# Side-chain swaps in a minibinder against bacterial ribonuclease P protein

The target was the protein component of bacterial ribonuclease P.

Target sequence: MVHGDIKKNKTIGRLKKRADFLRLNRTQTKWITPSFVLQVDKSASENKQNFGVTVTKKTAPKAVSRNRIKRRLRHLASQYLPEFGKDSCDYVFIGREAALELGFQQMAKDLKWALKRLECLADQS

Starting binder sequence: MNFEEKKKILFKVFDESWRELMKLEKFLGGKGEKEMEEMKEYLIEFFNYFIEILEKEEEEEEEQ

The two are predicted to dock like this:
């Protein structure tokens, strides 16, 4: 729990355009976890962060399952990326089956580890 | 075995291994917490390492 004014409370924006998802899909900056694949573009606008979530029908044939994965990953991203992730990065989470039920504490650990491995972990951690 | 078949096998092994690791964690009920966390990290690292190797092999074949 980070306290003080080292890093102000900030929110993370959303990627909505197909072109943004295609851009992130072409990046070679990625890390695979049981719950998601994290793709990062480090050349995003200065002092801004955006994220998107996608889940394929191969991963989850039922729409209700895909929506559940998306909802859980959106919550994960909104809670932890402002704290853990570097500024000026855009992120895409590609959902995987484990995101349906894996606990948020484990997913947060996996996200933090992914950010560390991709050299996108914010300096305060 | 072609690229897609190798990739499919690696993802299957990863998912099956993760599920078994989660079962082991539940069985152990918190015993060996440090060792369990290390196993989770190694599984993820191992999988990412071999996916990278597989992708580099595909890139080299495309250049030929």
């Amino acid at each position: 729990m980070v306290h003080g004014d080292i890093k102000k409370n900030k929110t993370i924006g959303r990627l909505k355009k197909r072109a943004d998802f295609l851009r992130l899909n072409r990046t070679q900056t990625k890390w695979i976890t049981p719950s998601f694949v994290l793709q990062v573009d480090k050349s995003a606008s200065e002092n801004k962060q955006n994220f998107g979530v996608t889940v394929t029908k191969k991963t989850a044939p039922k729409a209700v399952s895909r929506n559940r994965i998306k909802r859980r990953l959106r919550h994960l991203a909104s809670q932890y990326l402002p704290e853990f992730g570097k500024d000026s990065c855009d992120y895409v989470f590609i959902g995987r089956e484990a995101a349906l039920e894996l606990g948020f504490q484990q997913m947060a650990k996996d996200l933090k580890w992914a950010l560390k491995r991709l050299e996108c972990l914010a300096d305060q951690s | 075995m072609n690229f897609e078949e190798k990739k499919k096998i690696l993802f299957k092994v990863f998912d099956e291994s993760w599920r078994e690791l989660m079962k082991l964690e539940k069985f152990l009920g918190g015993k060996g917490e440090k060792e369990m966390e290390e196993m989770k990290e190694y599984l993820i690292e191992f999988f990412n390492y071999f996916i990278e190797i597989l992708e580099k092999e595909e890139e080299e074949e495309e250049e030929q």

All structures and binding effects described here were computed, and none has been checked by experiment.

1. With p.Glu37Gln, computed binding went up. In the binder's second helix, Glu37 had formed a salt bridge with target Lys109, whereas the neutral glutamine only grazed Lys109 and Gln106. The contacts did not explain the gain, but they suggested that a charge was dispensable here. This variant replaced the starting design as the template, the best design so far and the basis for further swaps.

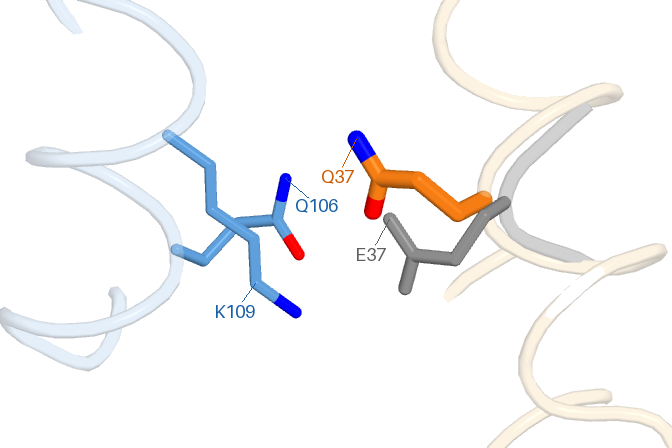
The p.Glu37Gln swap beside target Gln106 and Lys109, with the old side chain in gray, the new one in orange and target residues in blue. The close-ups each come from a single predicted structure, whose polar contacts are dashed; some don't hold up in repeat predictions, and the text doesn't count them.

2. The p.Lys40Met swap was predicted to impair binding severely. Lys40, in the binder's second helix, had rested against target Gln106 and formed a hydrogen bond with it. Methionine has a similar reach but no amino group to donate that bond, which may have accounted for the loss. The variant could not be placed reliably on the target, so its contacts were unknown.

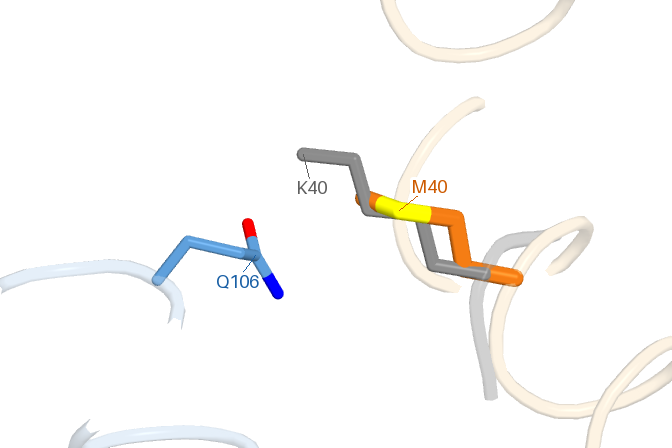
The p.Lys40Met swap near target Gln106, with the variant laid onto the template's pose.

3. The p.Asn48Ile variant was predicted to bind far more weakly. Binder Asn48, in the second helix, had lain against Trp31 and Ile32 in a target strand and hydrogen-bonded to the backbone of Ile32. No dependable model of the new complex emerged. Isoleucine might seem to suit such hydrophobic neighbors, but its side chain cannot pair with a backbone, and that bond probably helped to locate the binder.

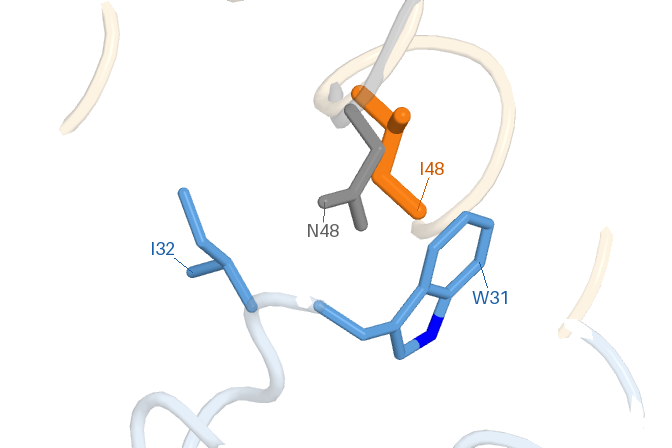
The p.Asn48Ile variant superposed on the template's pose, showing target Trp31 and Ile32.

4. Computed binding went down with p.Glu55Gln. Glu55, toward the end of the binder's second helix, had formed a salt bridge with Lys30 of the target strand, which glutamine merely brushed. Elsewhere, binder Asp15 came close to the like-charged target Glu97. In contrast to position 37, this site appeared to benefit from its negative charge.

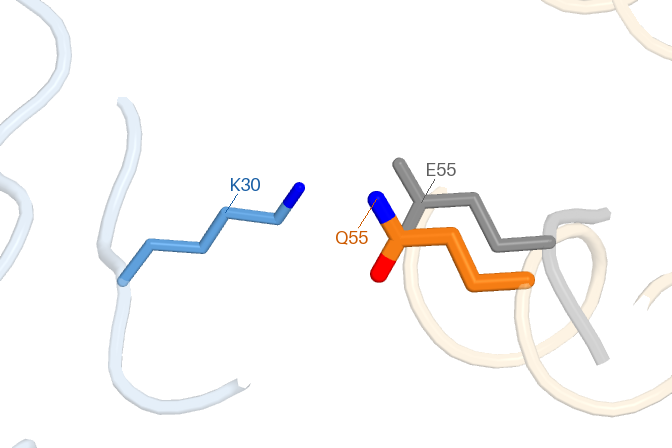
The p.Glu55Gln swap next to target Lys30.

5. Predicted affinity decreased sharply with p.Trp18Leu. From the binder's first helix, the broad ring of Trp18 had covered target Pro34, Leu102 and Gln106, while the smaller leucine reached only Pro34. Binder Phe14 also lost Pro34, and binder Lys40 lost both its packing and its hydrogen bond with Gln106. The tryptophan therefore seemed to support its neighbors' contacts as well as making its own.

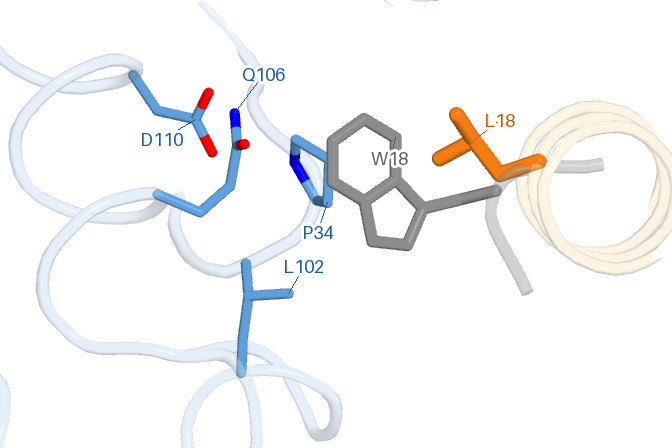
The p.Trp18Leu swap among target Pro34, Leu102, Gln106 and Asp110.

6. The p.Gln37Thr swap was computed to be unfavorable. Binder Gln37 had made light contact with Gln106 and Lys109 on the target helix, and threonine kept only a faint touch on Lys109. Threonine is shorter, and its β-branched shape is less suited to a helix. Either feature could have contributed, although such marginal contacts offered little evidence.

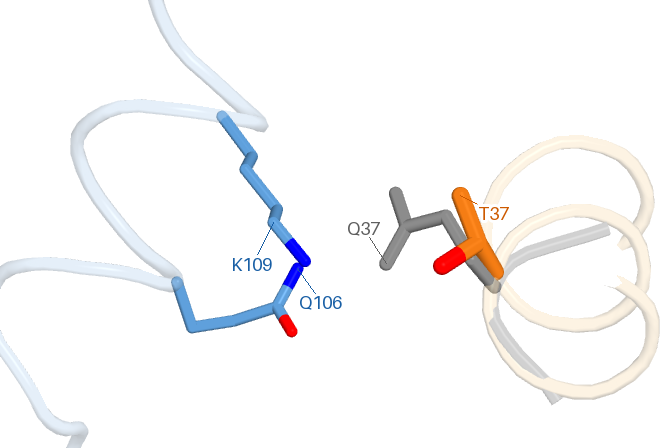
The p.Gln37Thr swap opposite target Gln106 and Lys109.

7. The p.Asp15Glu variant was predicted to bind more weakly. Asp15, in the binder's first helix, had formed a salt bridge with Arg96 in a target loop, and glutamate did the same. The contacts thus left the decline unexplained. One possibility was that the extra methylene group added flexibility where aspartate already spanned the distance.

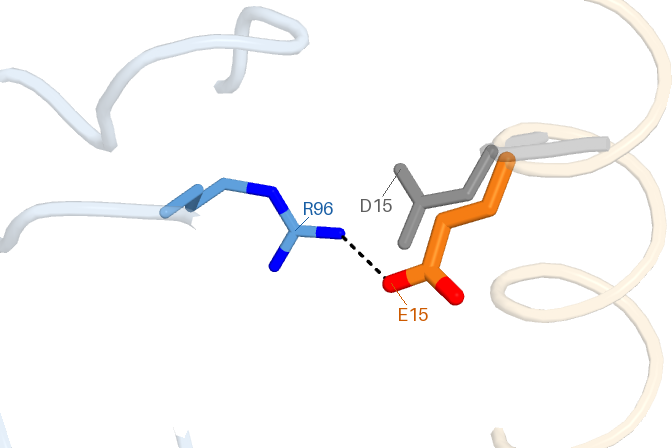
The p.Asp15Glu swap beside target Arg96.

8. With p.Asn48Met, computed binding went down steeply. As with isoleucine, the binding arrangement became too uncertain to read. Methionine is flexible and unbranched, yet it too cannot reproduce the hydrogen bond from binder Asn48 to the backbone of target Ile32. Similar results from two differently shaped hydrophobic residues strengthened the inference that the polar amide mattered.

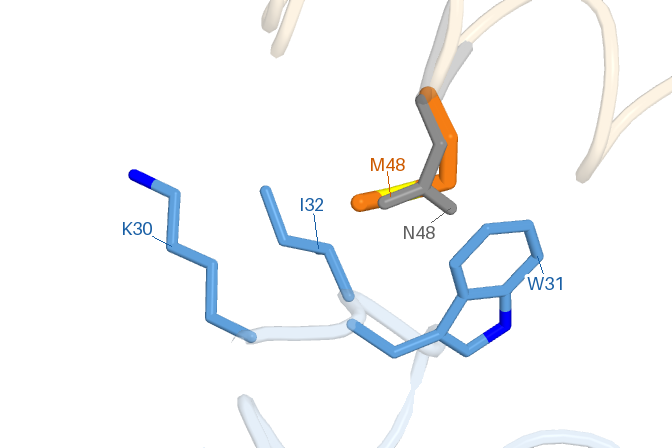
The p.Asn48Met variant laid onto the template's pose, showing target Lys30, Trp31 and Ile32.

9. The p.Glu41Asp swap was predicted to impair binding. Glu41, in the binder's second helix, had leaned on target Trp113, but aspartate made no consistent contact with the target. Binder Lys40 also lost its packing against Gln106. New contacts from binder Gln37 to target Lys109, and a hydrogen bond from binder Glu59 to target Gln28, did not compensate. Since the charge was unchanged, lost reach was the likelier cause.

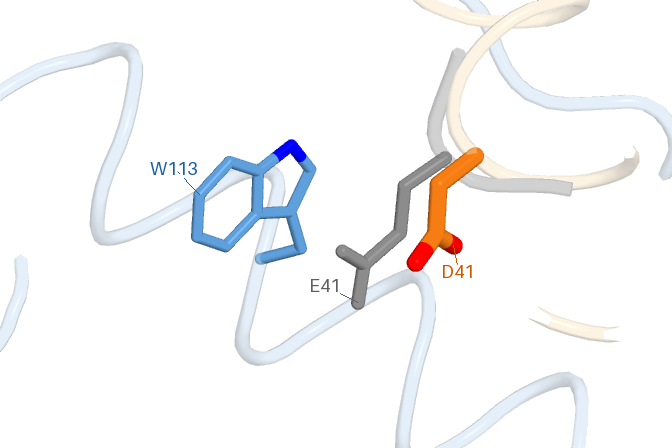
The p.Glu41Asp swap near target Trp113.

10. Predicted affinity decreased greatly with p.Ile44Asp. Ile44, midway along the binder's second helix, had nestled against target Trp31 and Pro34, and the variant yielded no trustworthy binding geometry. Placing a carboxylate among nonpolar groups generally costs favorable interactions with water. This template may have been unable to absorb that cost along with the loss of packing.

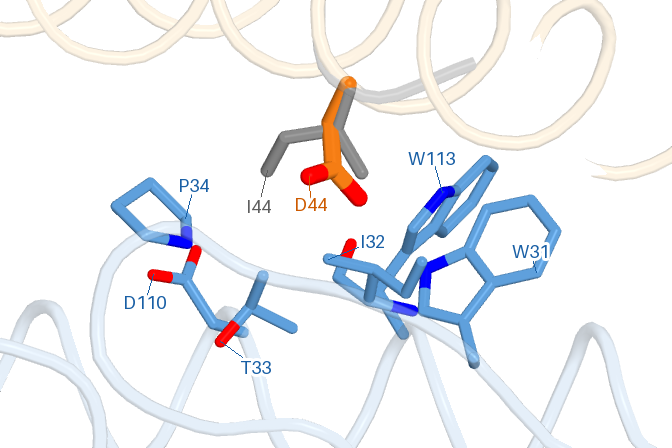
The p.Ile44Asp variant superposed on the template's pose, showing target Trp31, Ile32, Thr33, Pro34, Asp110 and Trp113.

11. The p.Glu45Asp swap was predicted to improve binding. Glu45, in the binder's second helix, had lain against target Trp31 and Arg117, with a hydrogen bond to Trp113 and a salt bridge to Arg117. Aspartate kept both polar interactions and now packed against Trp31 and Trp113. The shorter side chain plausibly fitted more snugly beside the two rings. This variant, p.Glu37Gln/p.Glu45Asp relative to the start, became the template.

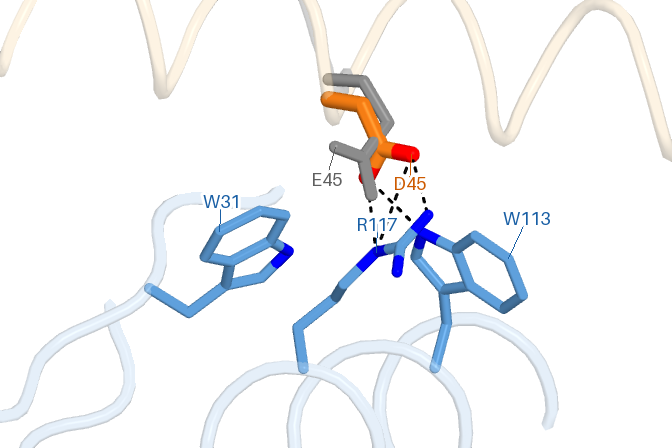
The p.Glu45Asp swap with target Trp31, Trp113 and Arg117.

12. Computed binding was essentially unchanged by p.Ile44Met. Binder Ile44 had contacted target Trp31 and Pro34. The longer methionine kept Trp31, gave up Pro34 and reached Thr33, Asp110 and Trp113, while binder Trp18 lost touch with target Leu102. The gains and losses may have canceled, since wider contact brought no predicted advantage. The template kept its isoleucine.

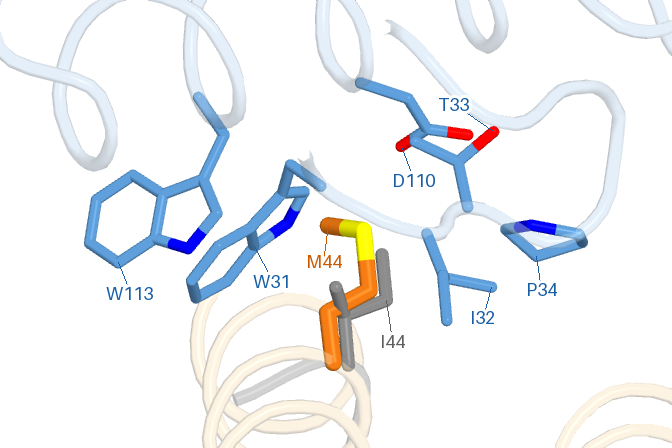
The p.Ile44Met swap amid target Trp31, Ile32, Thr33, Pro34, Asp110 and Trp113.

13. The p.Ile51Trp variant was predicted to bind about as tightly as the template and was not adopted. Ile51, in the binder's second helix, had rested on target Ile32, and the much larger tryptophan did likewise without finding another partner. The site seemed to have room for extra bulk but little additional surface to offer it.

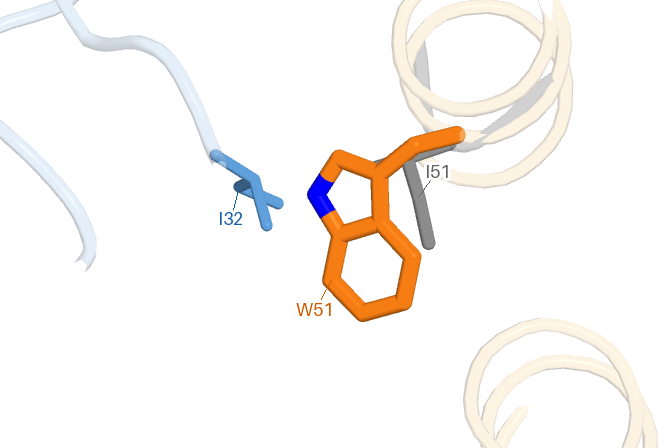
The p.Ile51Trp swap against target Ile32.

14. The p.Phe47Tyr swap was computed to be highly unfavorable. Phe47, in the binder's second helix, had pressed against target Ile32, but tyrosine held no stable contact with the target. A salt bridge that the template made between binder Glu33 and target Lys109 also disappeared. Tyrosine differs by only a hydroxyl group, which suggested that this hydrophobic site lacked either the space or a polar partner for it.

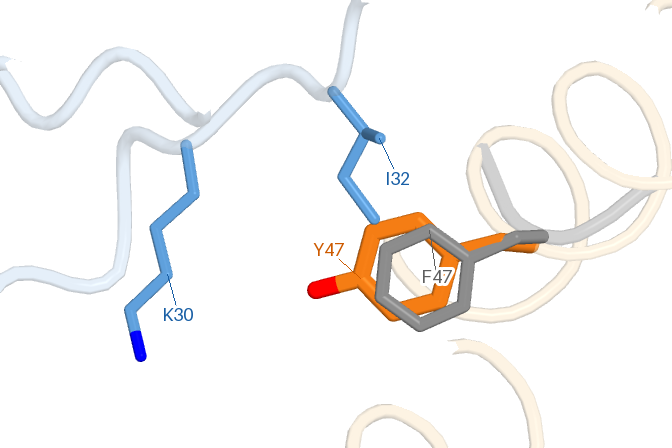
The p.Phe47Tyr swap near target Lys30 and Ile32, with the previous binder laid onto the new pose.

15. With p.Glu41Met, predicted affinity held steady. Methionine lay against target Trp113, as binder Glu41 had done. Because an uncharged residue served equally well where the shorter aspartate had not, this position appeared to depend on side-chain length more than on charge. Glutamate stayed in the template.

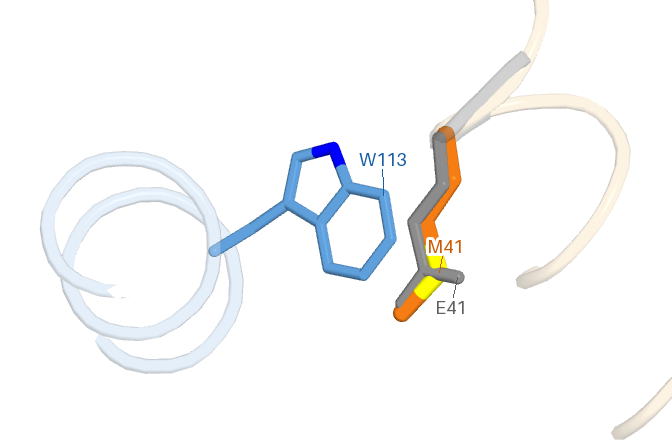
The p.Glu41Met swap beside target Trp113.

16. Tried on the template that now carried Asp45, p.Ile44Asp left computed binding about the same. Binder residue 44 lost its packing against target Trp31 and Pro34 and sat near the like-charged Asp110, while binder Trp18 exchanged contact with target Leu102 for Asp110. These contacts did not explain the tolerance. The contrast with variant 10 suggested that Asp45 made the interface more forgiving, although uncertainty in the models could also have contributed. Ile44 was retained.

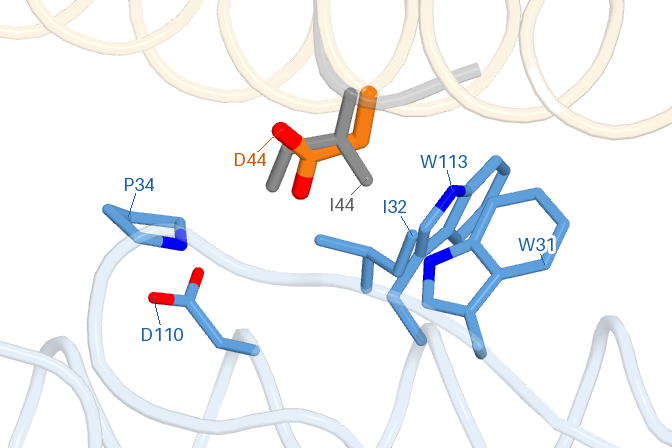
The p.Ile44Asp swap among target Trp31, Ile32, Pro34, Asp110 and Trp113.

17. Computed binding went down with p.Glu41Ala. Like binder Glu41, alanine touched target Trp113, so no partner was lost outright. A lone methyl group, however, probably covered less of the ring. This reading fitted the whole series at position 41, in which the long glutamate and methionine fared better than the short aspartate and alanine.

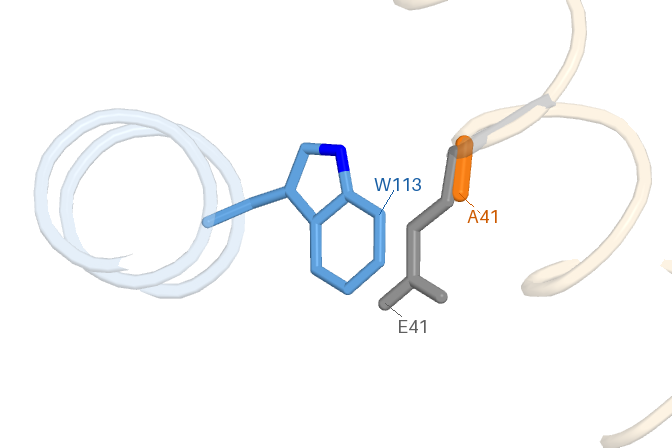
The p.Glu41Ala swap facing target Trp113.

18. The p.Ile51Met swap was computed to be neutral, and the template stayed as it was. Methionine preserved the contact between binder position 51 and target Ile32. Branched, aromatic and flexible hydrophobic side chains had now performed alike here, implying that the exact shape mattered little.

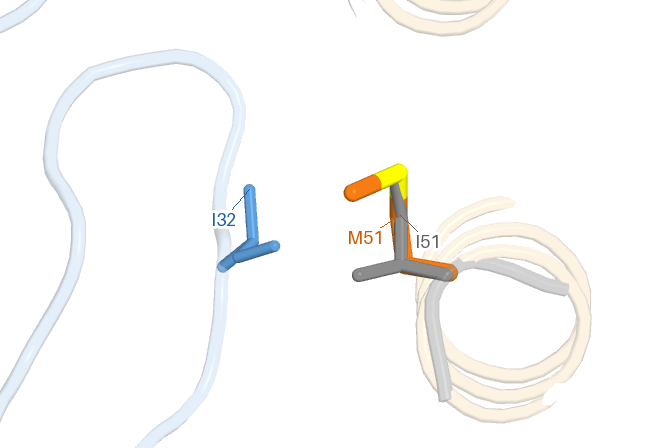
The p.Ile51Met swap next to target Ile32.

19. Predicted affinity decreased with p.Asp45Ile. Isoleucine still lay against target Trp31 and Trp113, but it could make neither the hydrogen bond to Trp113 nor the salt bridge to Arg117. Elsewhere, binder Phe14 gained contact with target Arg96, binder Asp15 approached the like-charged target Glu97, and binder Glu33 lost its bridge to target Lys109. Packing alone apparently could not replace the carboxylate shared by aspartate and glutamate.

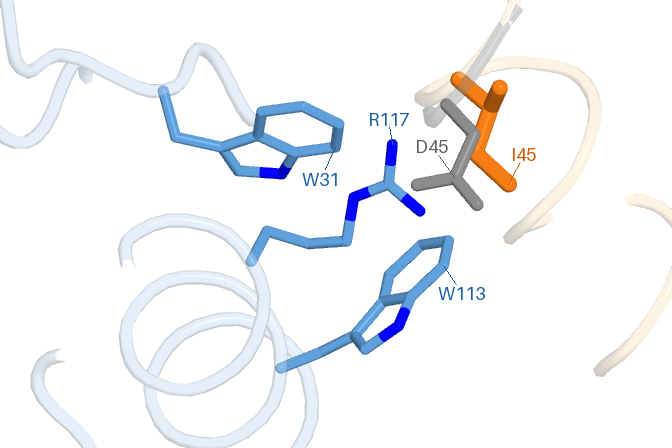
The p.Asp45Ile swap with target Trp31, Trp113 and Arg117.

The best design overall was variant 11, p.Glu37Gln/p.Glu45Asp. It was predicted to bind far more tightly than the starting design, and its interface was modeled with confidence.

Final binder sequence: MNFEEKKKILFKVFDESWRELMKLEKFLGGKGEKEMQEMKEYLIDFFNYFIEILEKEEEEEEEQ

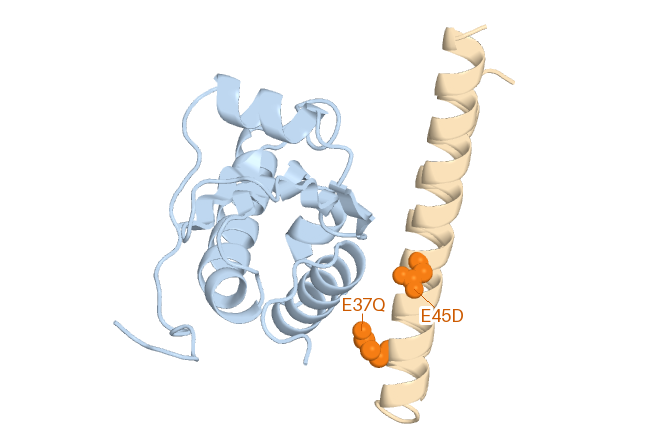
The final complex, with the target in pale blue, the binder in pale orange and the side chains that differ from the start as orange spheres.

The predictions favored a binder that covered the target's hydrophobic stretch from Trp31 to Pro34 while keeping a few precise polar bonds. Binder Trp18 supplied a large ring across target Pro34, Leu102 and Gln106, and Phe47 supplied a nonpolar ring against Ile32. Binder Phe11, Phe14 and Met22 added packing but were never varied. Position 41 favored a long side chain against target Trp113, and position 51 accepted each hydrophobic residue tried against Ile32. At position 44, isoleucine was a dependable choice, with methionine its equal on the final template.

Among the polar positions, the models favored binder Asn48 for its bond to the backbone of target Ile32, and Lys40 for its bond to Gln106. Acidic residues suited three of the target's basic side chains: the short Asp15 faced Arg96, the short Asp45 engaged Arg117 along with Trp113, and Glu55 met Lys30. Position 37 did best with neutral glutamine, which in the final model hydrogen-bonded to target Gln106 while binder Glu33 paired with Lys109.

The predictions argued against hydrophobic replacements at binder positions 40, 45 and 48, smaller side chains at 18, 37 and 41, a hydroxyl on the ring at 47, a longer acid at 15 and loss of the charge at 55. Aspartate at 44 was a risk, tolerated in one template and strongly disfavored in the other. Overall, the models favored side chains whose length and hydrogen bonding matched their target partners over those that simply added bulk or hydrophobic surface.